Researcher: The starting design is a 74-residue minibinder against a CMP/dCMP-type deaminase domain-containing protein from unclassified Betaproteobacteria.

Target: MSDDHIHYMRLALERARGAAREGNRPVASIIVRDGAIIGEGQNTMFTDFDPSAHAEVAAIRQACNRLKTVDLPGSTLYSTLEPCPMCFWAMQEAKIGRLVLGARHASVKRTDLGRYTVESFLEFTGRKLEVINGVLAEECEAMRLEWLEAQAAKKP

Starting design: MVPGLTPRERRRLEIIVEFYDLATDGASKALYRAQFEYVARKIRKRLRREGLEGLDGELDALVDAIREYFRRRQ

Co-folded model of the target and the binder:
């Protein structure tokens, strides 16, 4: 495993904690190409009142806007949580070549997406995208549990 | 301008500085500062591996200039 993957996931993890402090879900993504971050995003669903305001979509929109393009070939997206179907399709539309993820939906007990995984989605569509999982997985999982505990404490 | 940087390393630093300037909030700026420090450490490690320790002073000067650039534009 590249030390770069750990470095970028740790940056994403810190950004995700910021999203939680702002009242959103603790999810963040960064997009790297040629060893530089070209886009970053965090969940803003609850502050923007937008159910599509996911970290991955925000990072893609930012990178494409900065680079004046709709395709991000040769790029890697780092996400603290496995992308949902909406975000994973956006990554494929943007031609992102690689996903590095921390936590899986199953490991944070998210069951509202049935048997969906990014791998099952790739099989379904016949598309290729390299998936590297488990990067800082325990830290990404713990962040969600910590956040859930904090949400429970706010509702006496 | 700094001898010893590969074309890839030069591009990485240029992109970092450009996107630092495009960032509009403190969290994004902090992220690019952290990326800069990481890339600078990787460059120094490469110089040492290739026996180019004589360029440490020039790398230090570049790193200090970029750190000062970031401070002025926070």
């Amino acid at each position: 495993m590249s030390d770069d993957h750990i470095h970028y996931m740790r940056l994403a993890l810190e950004r995700a904690r910021g999203a939680a402090r702002e009242g959103n879900r603790p999810v963040a993504s960064i997009i790297v190409r040629d060893g530089a971050i070209i886009g970053e995003g965090q969940n803003t669903m609850f502050t923007d009142f937008d159910p599509s305001a996911h970290a991955e979509v925000a990072a893609i929109r930012q990178a494409c806007n900065r680079l004046k393009t709709v395709d991000l070939p040769g790029s890697t997206l780092y996400s603290t949580l496995e992308p949902c179907p909406m975000c994973f399709w956006a990554m494929q539309e943007a031609k992102i070549g690689r996903l590095v993820l921390g936590a899986r939906h199953a490991s944070v007990k998210r069951t509202d997406l049935g048997r969906y995984t990014v791998e099952s989605f790739l099989e379904f569509t016949g598309r290729k995208l390299e998936v590297i999982n488990g990067v800082l997985a325990e830290e990404c999982e713990a962040m969600r549990l910590e956040w859930l505990e904090a949400q429970a404490a706010k509702k006496p | 301008m700094v001898p010893g940087l590969t074309p890839r390393e030069r591009r990485r630093l240029e992109i970092i500085v450009e996107f630092y300037d495009l960032a509009t909030d403190g969290a994004s700026k902090a992220l690019y500062r952290a990326q800069f420090e990481y890339v600078a450490r990787k460059i120094r490690k490469r110089l040492r591996r290739e026996g180019l320790e004589g360029l440490d002073g020039e790398l230090d000067a570049l790193v200090d200039a970029i750190r000062e650039y970031f401070r002025r534009r926070q």

How does the binder sit?

Modeller: Its first two helices lie across a patch of target strands and helices. From helix 1, R12, I15 and F19 cover target G35 to I38 and reach R66. From helix 2, L31, Y32 and Q35 surround target I37, A27 and S28 meet target R15 and E40 respectively, and Y38 and K42 engage target D4. These structures and all the effects on binding are computed, and however believable, none is measured.

Researcher: What does G26->P do? This glycine in binder helix 2 has no lasting contact with the target.

Modeller: The mutant is neither a better nor a poorer predicted binder. Proline also stays clear of the target, and is probably tolerated because the start of a helix can accommodate its ring. The starting design remains the working design.

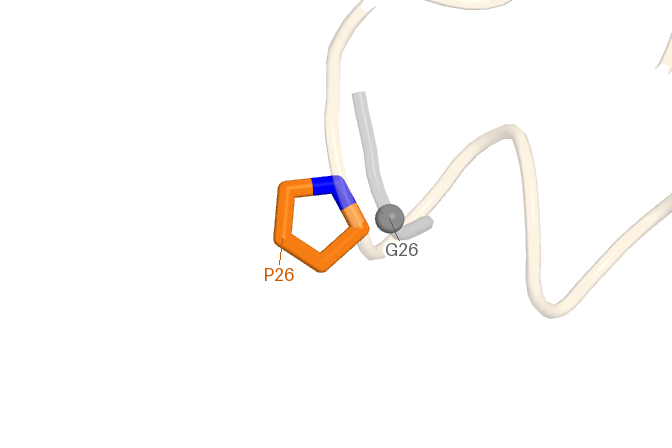
Binder G26->P, with the old residue gray and the new one orange; target residues, blue in other close-ups, are too distant to appear. In every panel, a dashed line is a polar contact in that particular model; only those that persist from model to model count as bonds in the text.

Researcher: Binder Y38, in helix 2, hydrogen-bonds to the side chain and backbone of target D4 and rests against D4 and H7. What about Y38->N?

Modeller: That gives a poorer predicted binder, with no reliable placement on the target. Asparagine may be too short to replace both the ring and its hydroxyl.

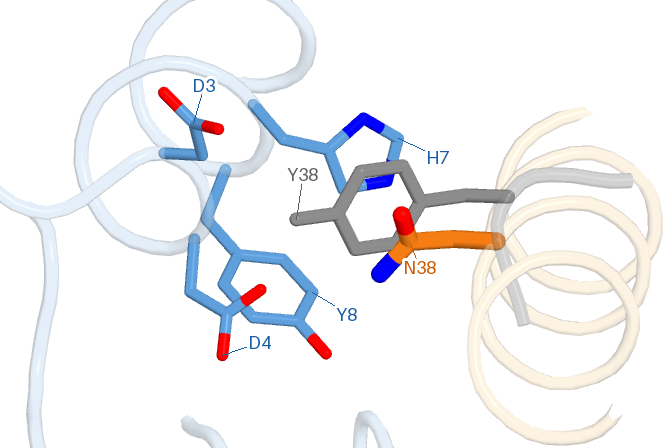
Binder Y38->N beside target D3, D4, H7 and Y8.

Researcher: And Y32->F? This binder tyrosine lies against target I37 and hydrogen-bonds to E40 and R66.

Modeller: It is a poorer predicted binder, and its position is uncertain. Phenylalanine lacks only the hydroxyl, which suggests that the bonds to those charged target residues matter.

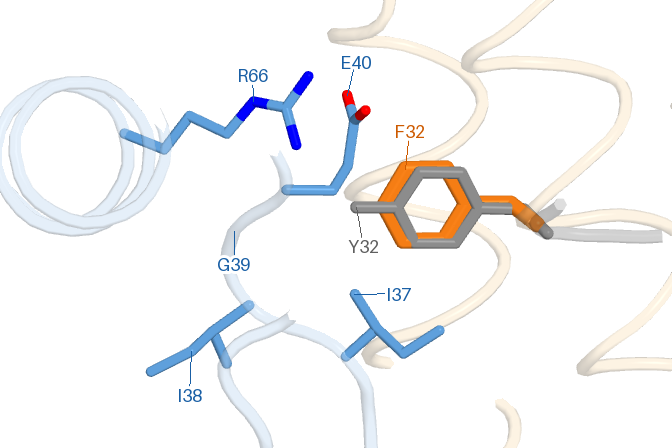
Binder Y32->F near target I37, E40 and R66.

Researcher: How does Y32->T fare at that same spot beside target I37, E40 and R66?

Modeller: Threonine makes a poorer predicted binder, without a dependable docking arrangement. It has a hydroxyl, but presumably holds it too near the backbone to reach the tyrosine's partners.

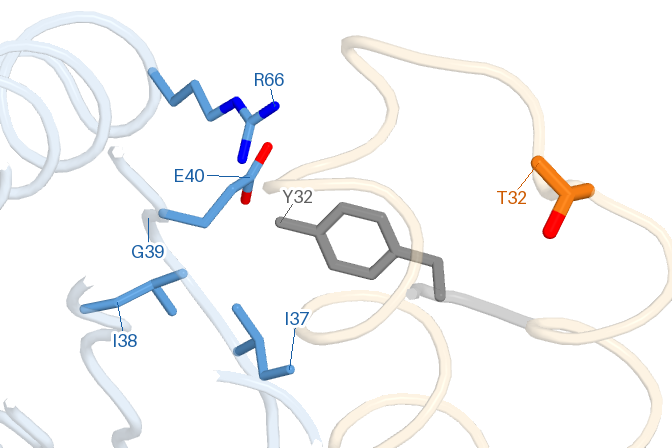
Binder Y32->T, overlaid on the earlier pose, with target I37, E40 and R66.

Researcher: Binder A27, early in helix 2, touches target R15. What comes of A27->L?

Modeller: Predicted binding is about the same, so alanine stays. Leucine only grazes R15, apparently adding little useful surface. Elsewhere, binder R12 and L31 gain contacts with target Y8 and L11 respectively, while binder F19 leaves target I37 and binder Q35 loses its bond to target G35.

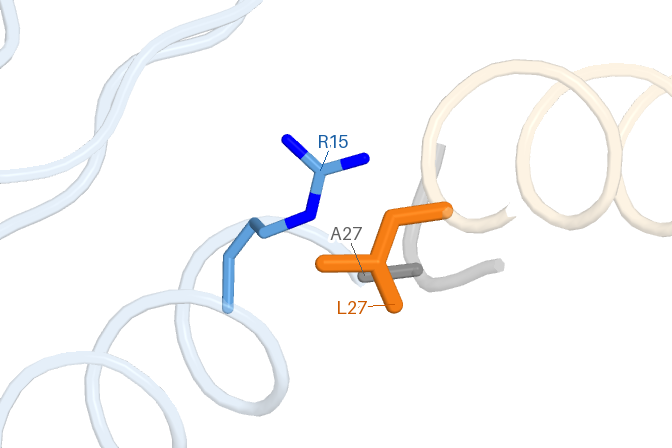
Binder A27->L next to target R15.

Researcher: What about V39->L, at a binder helix 2 position with no persistent target contact?

Modeller: This mutant is a much better predicted binder and becomes the working design. Leucine has no persistent contact either, but binder R12 gains a hydrogen bond to the backbone of target D34. Target R15 also gains a salt bridge from binder D25 and a hydrogen bond from binder S28. The larger side chain may adjust how the binder's helices fit together, an indirect effect that the contacts cannot confirm.

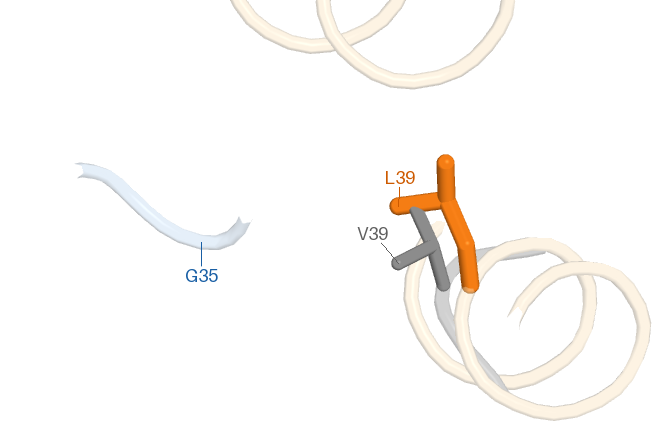
Binder V39->L with target G35.

Researcher: In this working design, R8 of binder helix 1 forms a salt bridge with target D34. What happens with R8->Y?

Modeller: The result is a much poorer predicted binder that cannot be placed with confidence. Losing the positive charge opposite that acidic loop residue is the likely cause.

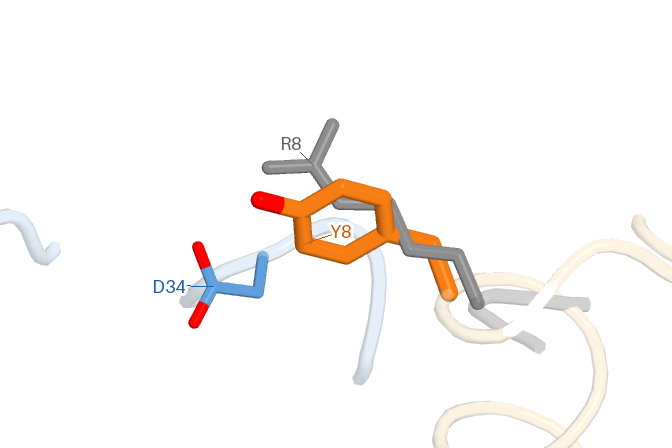
Binder R8->Y opposite target D34.

Researcher: Binder Q35 now hydrogen-bonds to target H7, Y8 and the G35 backbone, and leans on Y8 and I37. What does Q35->F give?

Modeller: A much poorer predicted binder. The ring touches target H7, Y8, A36 and I37, but the hydrogen bonds vanish, as does the bridge from binder D25 to target R15. Covering polar groups without offering them a partner probably costs more than the packing returns.

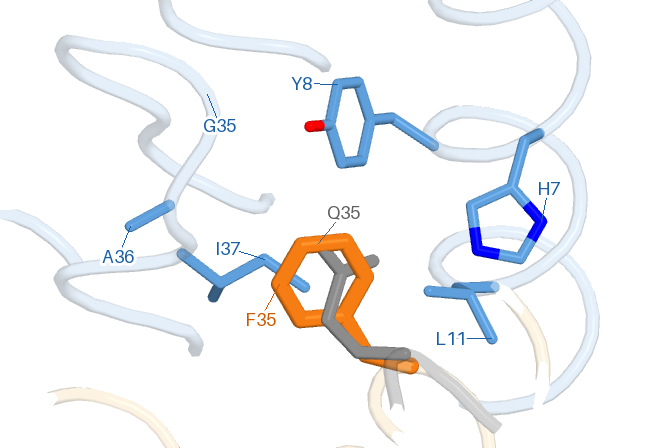
Binder Q35->F among target H7, Y8, A36 and I37.

Researcher: And Q35->E, replacing the amide that bonds to target H7, Y8 and G35 with a carboxylate?

Modeller: It is a comparable predicted binder, so glutamine stays. Glutamate keeps the bonds to H7 and Y8 and the packing against Y8 and I37. The bond to the G35 backbone is absent and appears dispensable.

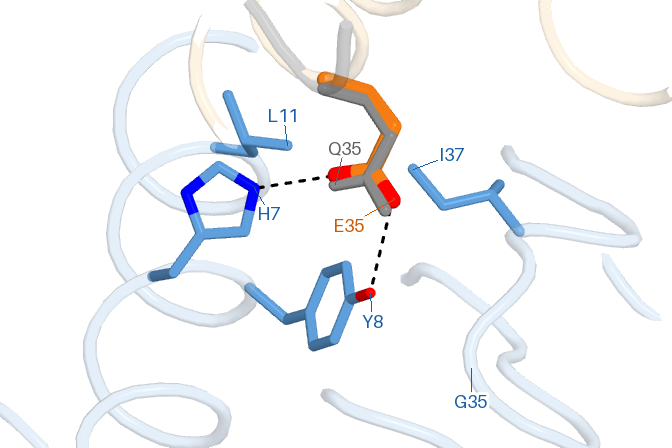
Binder Q35->E among target H7, Y8, G35 and I37.

Researcher: Binder Y38 now bonds to the backbone of target D3, in addition to its contacts with D4 and H7. How does Y38->H compare?

Modeller: Histidine yields a poorer predicted binder. It still bonds to the D4 side chain and touches H7, but loses the backbone bonds and the packing against D4, probably because its reach is shorter.

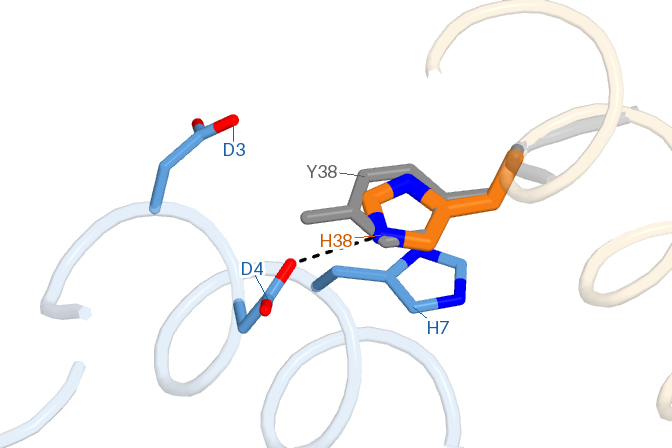
Binder Y38->H beside target D3, D4 and H7.

Researcher: What of Q35->M, at the binder glutamine that bonds to target H7, Y8 and G35?

Modeller: That mutant is a much poorer predicted binder, with no trustworthy bound arrangement. Methionine is close to glutamine in size, so this points to a need for polarity, as phenylalanine does.

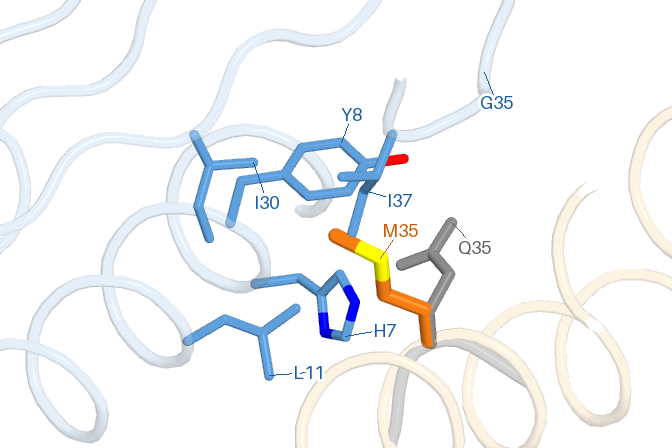
Binder Q35->M, overlaid on the earlier pose, with target H7, Y8, G35 and I37.

Researcher: Y38->L puts an aliphatic side chain where the binder's tyrosine meets target D3, D4 and H7. What follows?

Modeller: A much poorer predicted binder results, and its placement is unresolved. Leucine offers neither a flat ring nor a hydrogen-bonding tip, which seems a bad match for this polar end of a target helix.

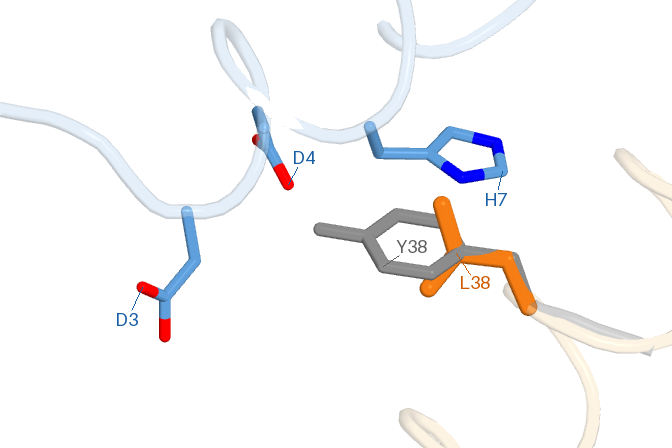
Binder Y38->L, overlaid on the earlier pose, with target D3, D4 and H7.

Researcher: Binder L31 sits against I30, I37 and E40 on the target's strands. What about L31->M?

Modeller: It is a poorer predicted binder. Methionine keeps those contacts and adds target L11, while binder D25 loses its bridge to target R15. That loss, or the cost of ordering a more flexible side chain, may outweigh the added contact.

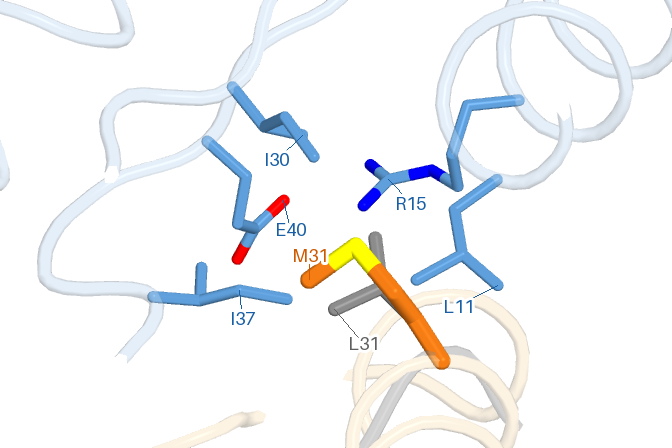
Binder L31->M near target L11, R15, I30, I37 and E40.

Researcher: How does Y32->T behave with L39 in the binder? Here the tyrosine lies against target I37 and E40 and bonds to E40 and R66.

Modeller: In this background it is a much poorer predicted binder, again with no clear docking position. Whatever L39 contributes, it does not seem to replace the tyrosine's reach.

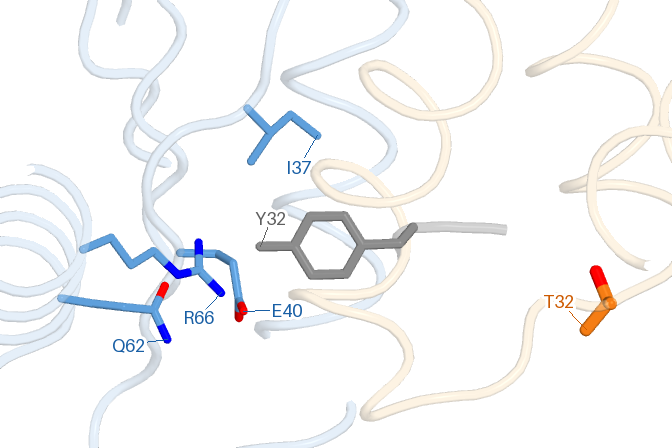
Binder Y32->T, overlaid on the earlier pose, with target I37, E40, Q62 and R66.

Researcher: Q35->D brings a short acid to the binder position that touches target H7, Y8, G35 and I37. How does it do?

Modeller: The mutant is a better predicted binder, and D35 joins L39 in the working design. Aspartate keeps only the bond to H7 and the contact with I37. Binder L31 now reaches target L11, and binder R12 shifts its backbone bond from target D34 to G35. A compact polar group may satisfy H7 while letting its neighbours settle more comfortably.

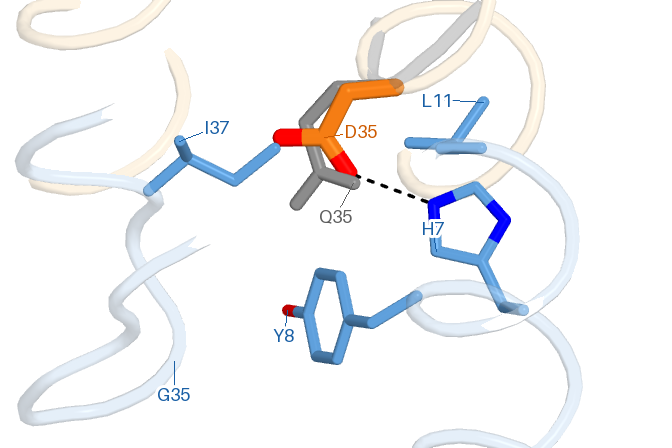
Binder Q35->D among target H7, Y8, L11, G35 and I37.

Researcher: Binder Y32 still spans target I37, E40 and R66. What does Y32->N do?

Modeller: Asparagine makes a much poorer predicted binder, whose contacts cannot be assigned reliably. Hydrogen-bonding ability alone seems insufficient without a ring to cover I37 and carry the polar group outward.

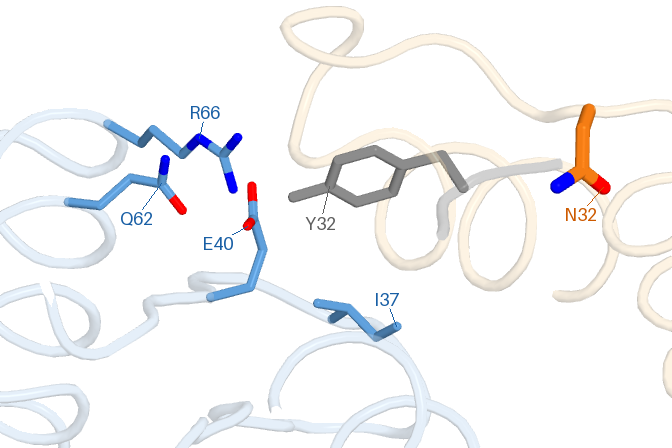
Binder Y32->N, overlaid on the earlier pose, with target I37, E40, Q62 and R66.

Researcher: And Y38->N in this working design, where the tyrosine still engages target D3, D4 and H7?

Modeller: Once more it is a poorer predicted binder. Asparagine touches H7 but makes none of the bonds to D3 or D4, supporting the idea that length matters here.

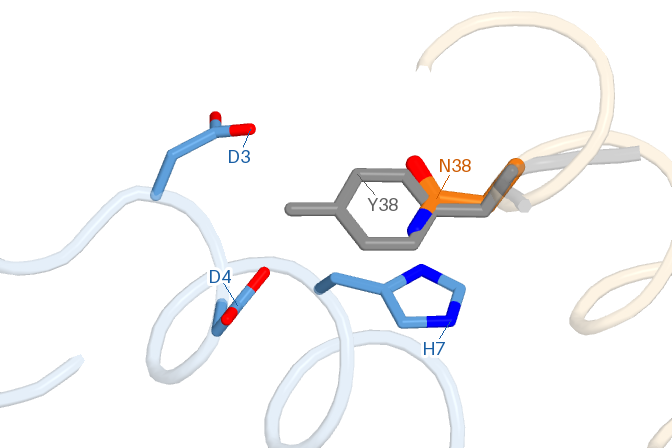
Binder Y38->N beside target D3, D4 and H7.

Researcher: L22, in binder helix 1, has no regular partner on the target. What happens with L22->E?

Modeller: This change gives a better predicted binder and enters the working design. Glutamate forms a salt bridge with target R66, although binder F19 loses touch with target I37 and I38. The new charge pair at the rim plausibly outweighs the lost packing.

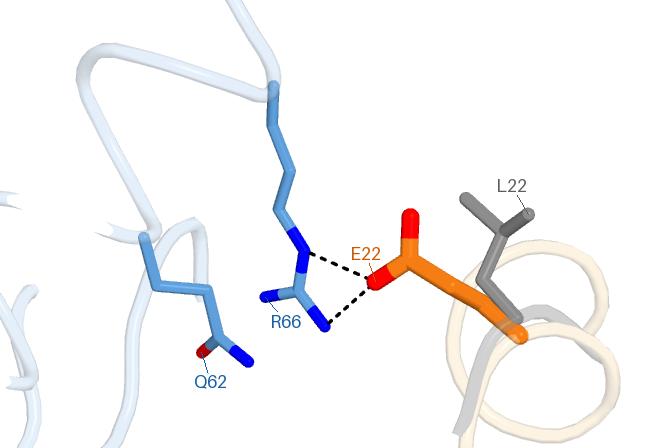
Binder L22->E near target Q62 and R66.

Researcher: Binder L31 now rests against target L11, I30 and E40. What about L31->I?

Modeller: Predicted binding is essentially unchanged, and leucine stays. Isoleucine keeps target I30 and E40 and trades L11 for R15, so either branched side chain seems to fit.

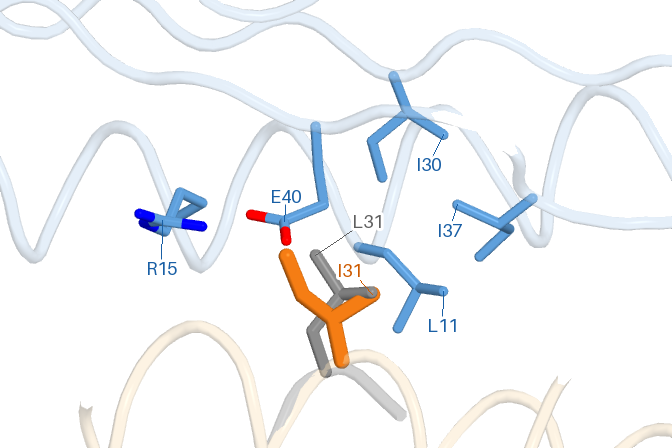
Binder L31->I near target L11, R15, I30, I37 and E40.

Researcher: Which design comes out best overall?

Modeller: The one carrying L22->E/Q35->D/V39->L. It is a much better predicted binder than the starting design, with a confidently modelled interface.

Final design: MVPGLTPRERRRLEIIVEFYDEATDGASKALYRADFEYLARKIRKRLRREGLEGLDGELDALVDAIREYFRRRQ

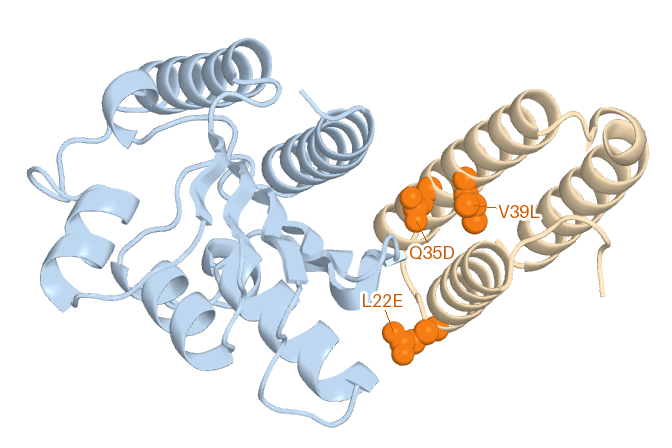
The final complex, with the target pale blue, the binder pale orange and the changed side chains E22, D35 and L39 as orange spheres.

Researcher: What does this target want from a binder?

Modeller: The predictions favor tyrosines at binder positions 32 and 38, each combining a ring with a far-reaching hydroxyl. The first meets target I37, E40 and R66, and the second meets target D3, D4 and H7. Between them, position 35 does best with a polar partner for target H7, aspartate above glutamine or glutamate. Position 31 suits leucine or isoleucine over target I30, and leucine is favored over valine at 39, apparently for indirect support.

Around the rim, the predictions favor complementary charges: binder R8 opposite target D34, and binder E22 opposite target R66. Binder D25 and K42 likewise pair with target R15 and D4, though no mutant tests them directly. The changes to avoid are replacing either tyrosine with a shorter or hydroxyl-free side chain, putting a hydrophobic residue at 35 or methionine at 31, and giving up the positive charge at 8.